# Editing a minibinder against a phage replisome organizer domain

The target is the phage replisome organizer N-terminal domain-containing protein from Erysipelotrichales.

Target sequence: MAETKRYYWIKLKEDFFQDDAISWIEEQKDGKECCLFYLKLCLKSLRNQGVLVRYIGDSLIPYDEKKLAEITSTRLHIVKKSIKLLSEAGLITVMDTREIQIKEFKNLVDRKLLLKR

Starting binder: SERERRRERLKRKLKEKEEFAREMLEFNDEEEKEAIREAREEGLSEEQIEELREEFRRPRRIFENMLARLKRKLAALS

In silico complex, binder last:
Amino acid sequence: MAETKRYYWIKLKEDFFQDDAISWIEEQKDGKECCLFYLKLCLKSLRNQGVLVRYIGDSLIPYDEKKLAEITSTRLHIVKKSIKLLSEAGLITVMDTREIQIKEFKNLVDRKLLLKR
Amino acid sequence: SERERRRERLKRKLKEKEEFAREMLEFNDEEEKEAIREAREEGLSEEQIEELREEFRRPRRIFENMLARLKRKLAALS
């Protein structure tokens, strides 16, 4: 057994896109790209309990906007707009120390211990 | 007074963030217990279980640090 395998995913209920916050974001200019970015943030946050940080040596460092654009393959102006819209919609919180938190993480996350198939 | 109302609003916001951080710590601890139980049921080694505990230590540290900062800010408003 060389590796521990845990599989993580987010749960998308059938009415995900009918949620008031999500619908409001989709109505905005570039709103569909902003919703896709949100889903990418949720997936990137899975192993840190909904917090967007990266590990450098022994330090946990928040992702800045440029790095978020890189790891999500999202243009920088969409990243900036999305963070603003997602915060206004109550879907994320940006902490004083710059960490982004997914507010709905407990409702979205699921985990499965993956053993050899 | 206006200053006092602003102070009370800030205090409430900090308390809400404190509650959220505590909820996330509890959630992390419960998720760890469940993950370890599942790992033992599937026969993972003690080395694999320790790697699994390490996965949960990182977010625990994040939320503990958030709580410490929030407690200091709340004490400063007293």

All structures and outcomes here come from modelling, so every statement about binding is a prediction, not a measurement.

## 1. F20→M/E31→N/Q48→M/I62→P

This candidate scores below the baseline, here the starting binder. At binder position 31, a salt bridge to target R111 becomes a hydrogen bond. The new proline still meets target V51 and L60 but may strain the binder's second helix. No single edit can be blamed.

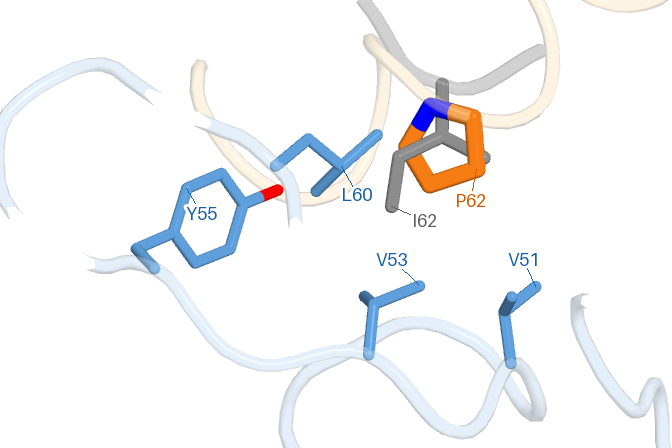
Binder I62→P near target V51, V53, Y55 and L60, with the old side chain gray, the new one orange and target residues blue. Each close-up shows one of several predicted models, with close polar atoms joined by dashes; the text counts only contacts that most of the models share.

## 2. L52→D

L52→D scores above the baseline and is carried forward. The leucine, in the second helix, merely rests against target R6, whereas aspartate forms a salt bridge with it. Matching the arginine's charge probably explains the gain.

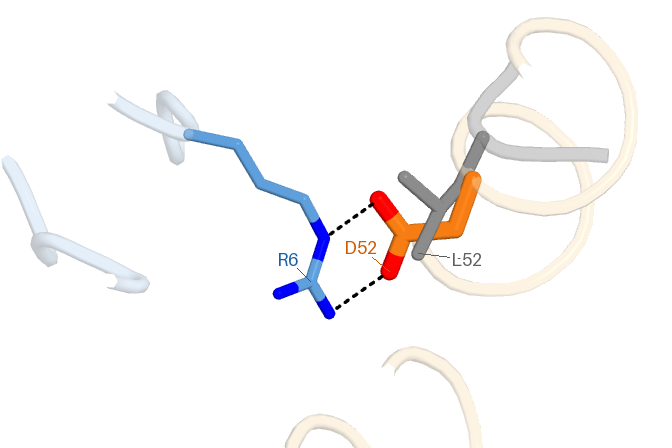
Binder L52→D beside target R6.

## 3. R58→K

The lysine candidate scores level with the baseline and is not kept. Both long, positive side chains lie against target Y55, so the contact seems to accept either.

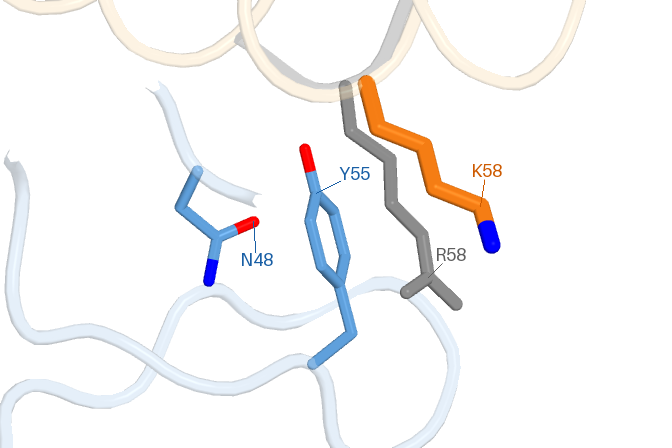
Binder R58→K beside target N48 and Y55.

## 4. P59→E

With P59→E, the design scores far below the baseline. Proline sits against target N48 and Q49, while glutamate gains a hydrogen bond to target Y8 and a salt bridge to target R111. However, binder F27 and N28 lose target Q49, and binder E38 loses its own bridge to R111. In this setting, the new bonds may come at the expense of existing ones.

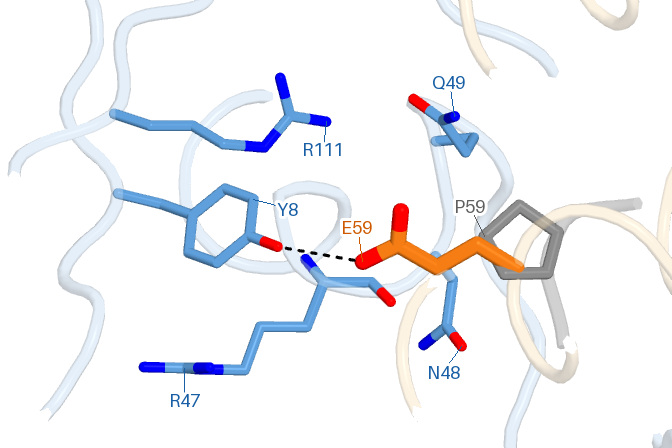
Binder P59→E among target Y8, R47, N48, Q49 and R111.

## 5. K17→Q

This edit scores above the baseline and is adopted. In the first helix, lysine only leans on target T93 and M95. Glutamine keeps the M95 contact and hydrogen-bonds to both the backbone and side chain of target D96, which plausibly anchors that loop. Binder K13 also takes over from binder K73 as the salt-bridge partner of D96.

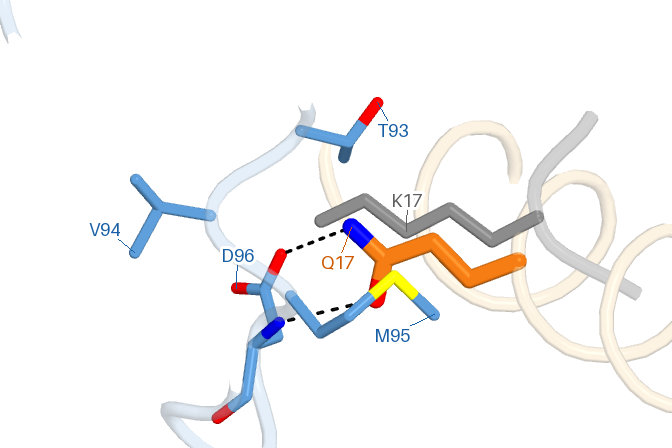
Binder K17→Q beside target T93, V94, M95 and D96.

## 6. E23→Q/E31→P/R61→W/R69→Q

Together these edits score far below the baseline. Tryptophan adds contact with target Y55, S59 and L60, but binder position 31 loses its salt bridge and backbone hydrogen bond to target R111. Position 69 likewise gives up its bonds to target E99 and T97. These losses, or a proline within the first helix, could account for the drop.

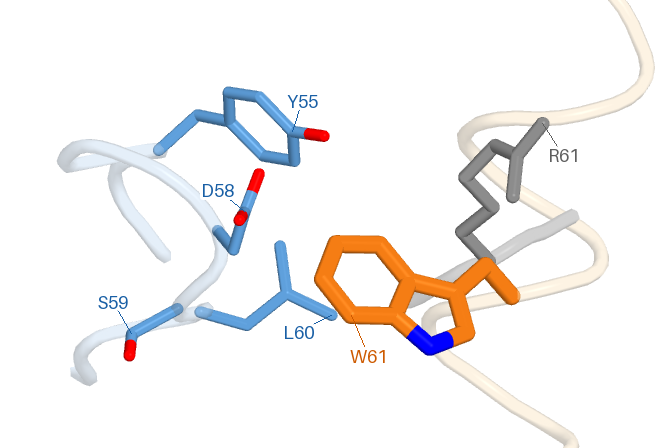
Binder R61→W near target Y55, D58, S59 and L60.

## 7. E23→Q

Alone, E23→Q scores on a par with the baseline, which stands. Either side chain only grazes target K106, suggesting that the previous drop came mainly from the other edits.

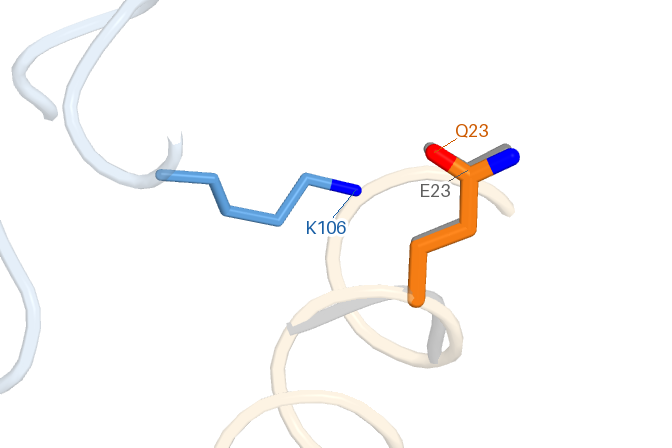
Binder E23→Q near target K106.

## 8. M24→R/F27→Q/N65→F/K73→Y

The combination scores below the baseline. Binder F27 spreads its ring across target Q49, F105, K106 and V109, whereas glutamine retains only K106. Arginine at binder position 24 hydrogen-bonds to Q49, but binder N28 loses that partner. Reduced nonpolar contact is a likely cost, though no edit is isolated.

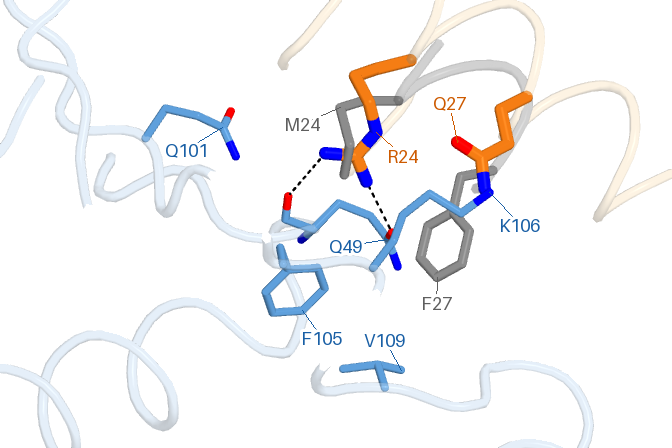
Binder M24→R/F27→Q near target Q49, Q101, F105, K106 and V109.

## 9. I62→K

Lysine here scores far below the baseline. The isoleucine, in the second helix, nestles among target N48, V51, V53 and L60. Lysine gains a salt bridge to target E99 but leaves N48 and V51, and binder K13 and Q17 lose bonds to target D96. This largely hydrophobic patch appears to suit a branched, nonpolar side chain better than a charged one.

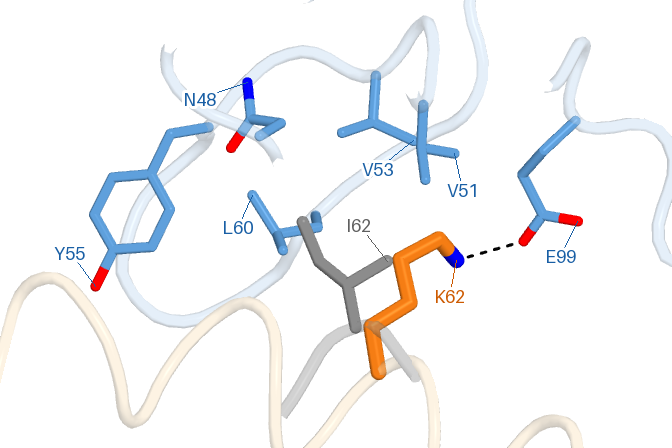
Binder I62→K among target N48, V51, V53, Y55, L60 and E99.

## 10. M24→L/F27→S/E34→Q/R69→Q

This set scores far below the baseline. Serine at binder position 27 scarcely reaches target K106 and abandons the ring's other contacts. Position 24 shifts to target Q101, position 34 leaves target R111, and position 69 again loses its bonds to target T97 and E99. Any of these losses could contribute.

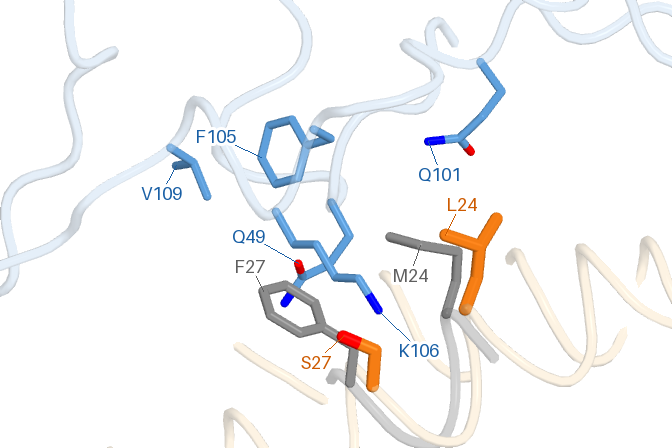
Binder M24→L/F27→S near target Q49, Q101, F105, K106 and V109.

## 11. E55→R

The charge reversal scores below the baseline. Glutamate, in the second helix, forms a salt bridge with target R47 and a hydrogen bond with target Y8. Arginine loses both and brings a positive charge close to target R6, where repulsion is likely.

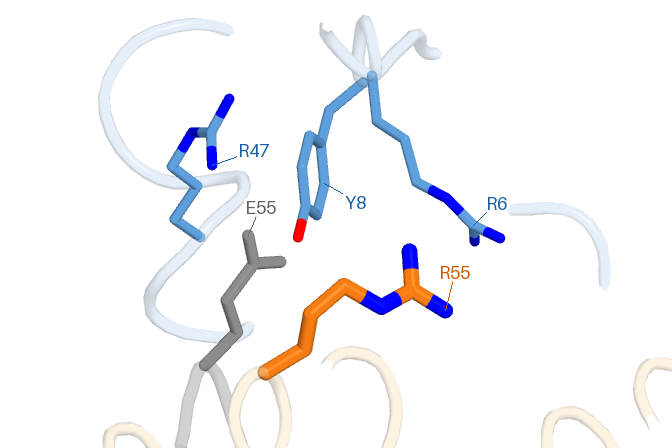
Binder E55→R near target R6, Y8 and R47.

## 12. A21→T/F56→Y/P59→E/R69→K

This candidate scores above the baseline, and all its edits are carried forward. Binder Y56 settles against target R111, which phenylalanine did not do. Binder E59 forms a salt bridge with R111 and a hydrogen bond with the backbone of target Q49. Binder K69 preserves the bridge to target E99, while binder T21 only brushes target M95.

Unlike in candidate 4, binder F27 and N28 keep hold of target Q49. The value of P59→E therefore seems to depend on its surroundings, though no single edit can take the credit.

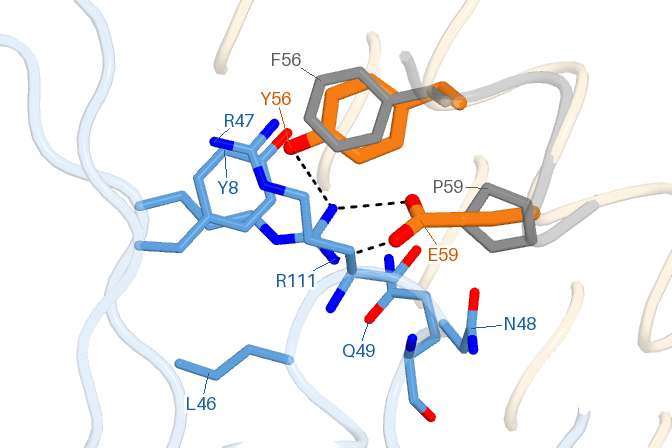
Binder F56→Y/P59→E among target Y8, L46, R47, N48, Q49 and R111.

## 13. Y56→M

Methionine scores below the baseline. It gives up the tyrosine's contact with target R111 and only skims target R6, while binder F27 and N28 again lose target Q49. An aromatic ring can lie favorably against arginine, and tyrosine may help organize this region.

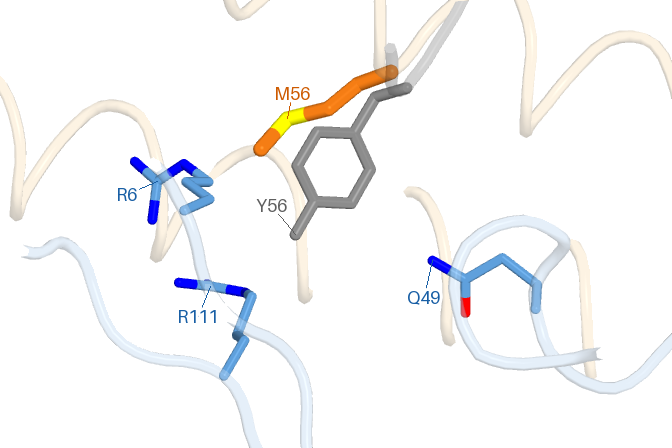
Binder Y56→M near target R6, Q49 and R111.

## 14. F27→W

F27→W scores about even with the baseline and is not adopted. The larger ring adds target F105 to its contacts with target Q49, K106 and V109, without a clear benefit. Either aromatic residue seems adequate.

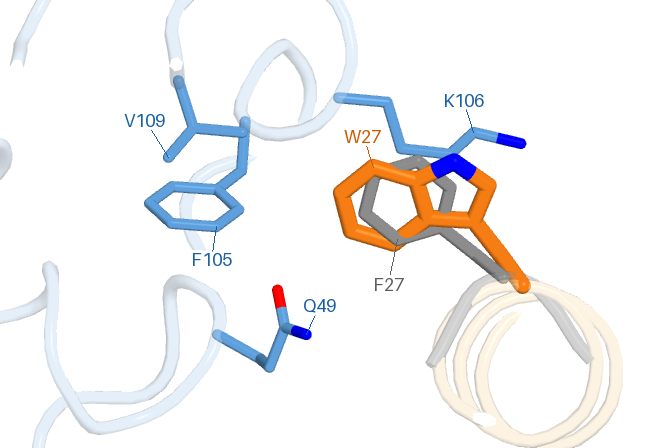
Binder F27→W beside target Q49, F105, K106 and V109.

## 15. L44→W

This candidate scores below the baseline. In the loop between the binder's helices, both side chains touch target T4 and L113, so the extra bulk wins no new partner. Binder Q48 loses a hydrogen bond to the T4 backbone, but the contacts do not clearly explain the decline.

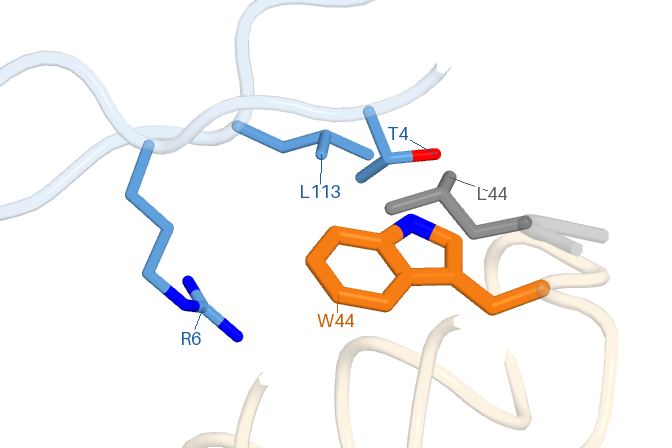
Binder L44→W near target T4, R6 and L113.

## 16. S78→N

The edit scores much the same as the baseline, which is retained. Neither residue at the binder's C-terminus makes lasting contact with the target. The bond from binder Q48 to the target T4 backbone disappears here too, so its loss alone is unlikely to explain candidate 15.

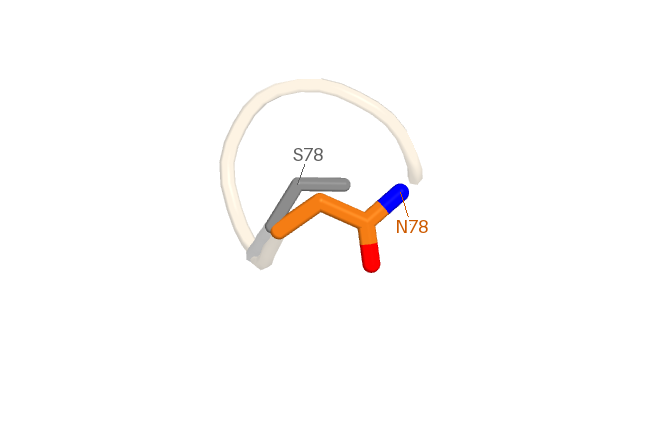
Binder S78→N, with no target residue close enough to be drawn.

## 17. K11→R/F27→W/E42→M/L44→A

These edits score above the baseline and are kept. At the end of the first helix, glutamate touches only target L113, whereas methionine extends across target L113, L114 and L115, a good match for a flexible, nonpolar chain. Binder A44 makes only light contact and may leave room for binder Q48, which now hydrogen-bonds to target T4 and meets L113.

Binder W27 again reaches target F105, and binder R11 stays off the interface. Since F27→W was neutral alone, positions 42 and 44 are plausible but unproven sources of the gain.

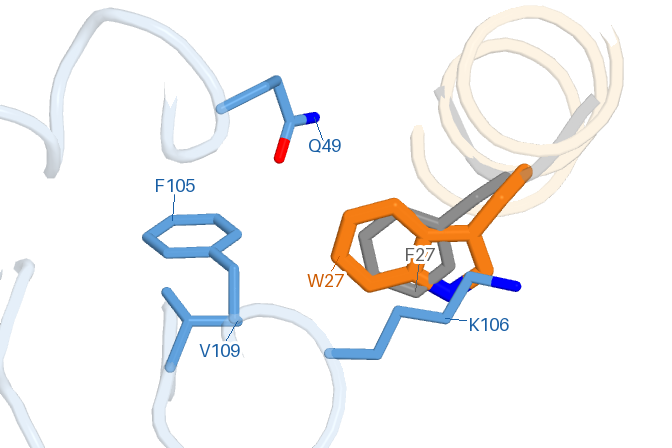
Binder F27→W beside target Q49, F105, K106 and V109.

## The overall best design

Candidate 17 scores far above the starting binder, and its interface is predicted with confidence. It carries K11→R/K17→Q/A21→T/F27→W/E42→M/L44→A/L52→D/F56→Y/P59→E/R69→K.

Final binder: SERERRRERLRRKLKEQEEFTREMLEWNDEEEKEAIREAREMGASEEQIEEDREEYRRERRIFENMLAKLKRKLAALS

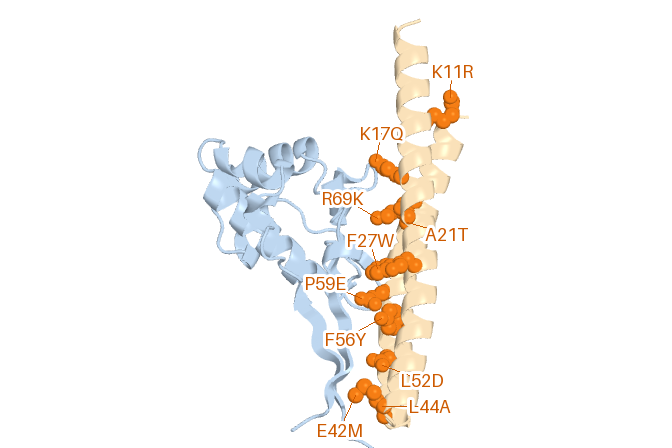
The final complex, with the target pale blue, the binder pale orange and side chains that differ from the start shown as orange spheres.

## What this target wants from a binder

The predictions favor nonpolar side chains at binder positions 27 and 62: an aromatic ring over target Q49, F105, K106 and V109, and isoleucine against target V51, V53 and L60. Methionine at binder position 42 also appears to suit target L113 to L115.

Among polar contacts, they favor acidic residues at binder positions 52 and 55, facing target R6 and R47, and glutamine at position 17 for target D96. The best designs also keep a positive residue at position 69 for target E99, and binder N28 bonded to target Q49. Tyrosine is preferred to methionine at position 56, beside target R111, while glutamate at position 59 succeeds only alongside other edits.

The models argue against lysine at binder position 62, arginine at 55 and tryptophan at 44. From combined edits, they also caution against small or polar residues at 27 and new prolines within the helices. A new salt bridge is not favored when it comes at the cost of established contacts.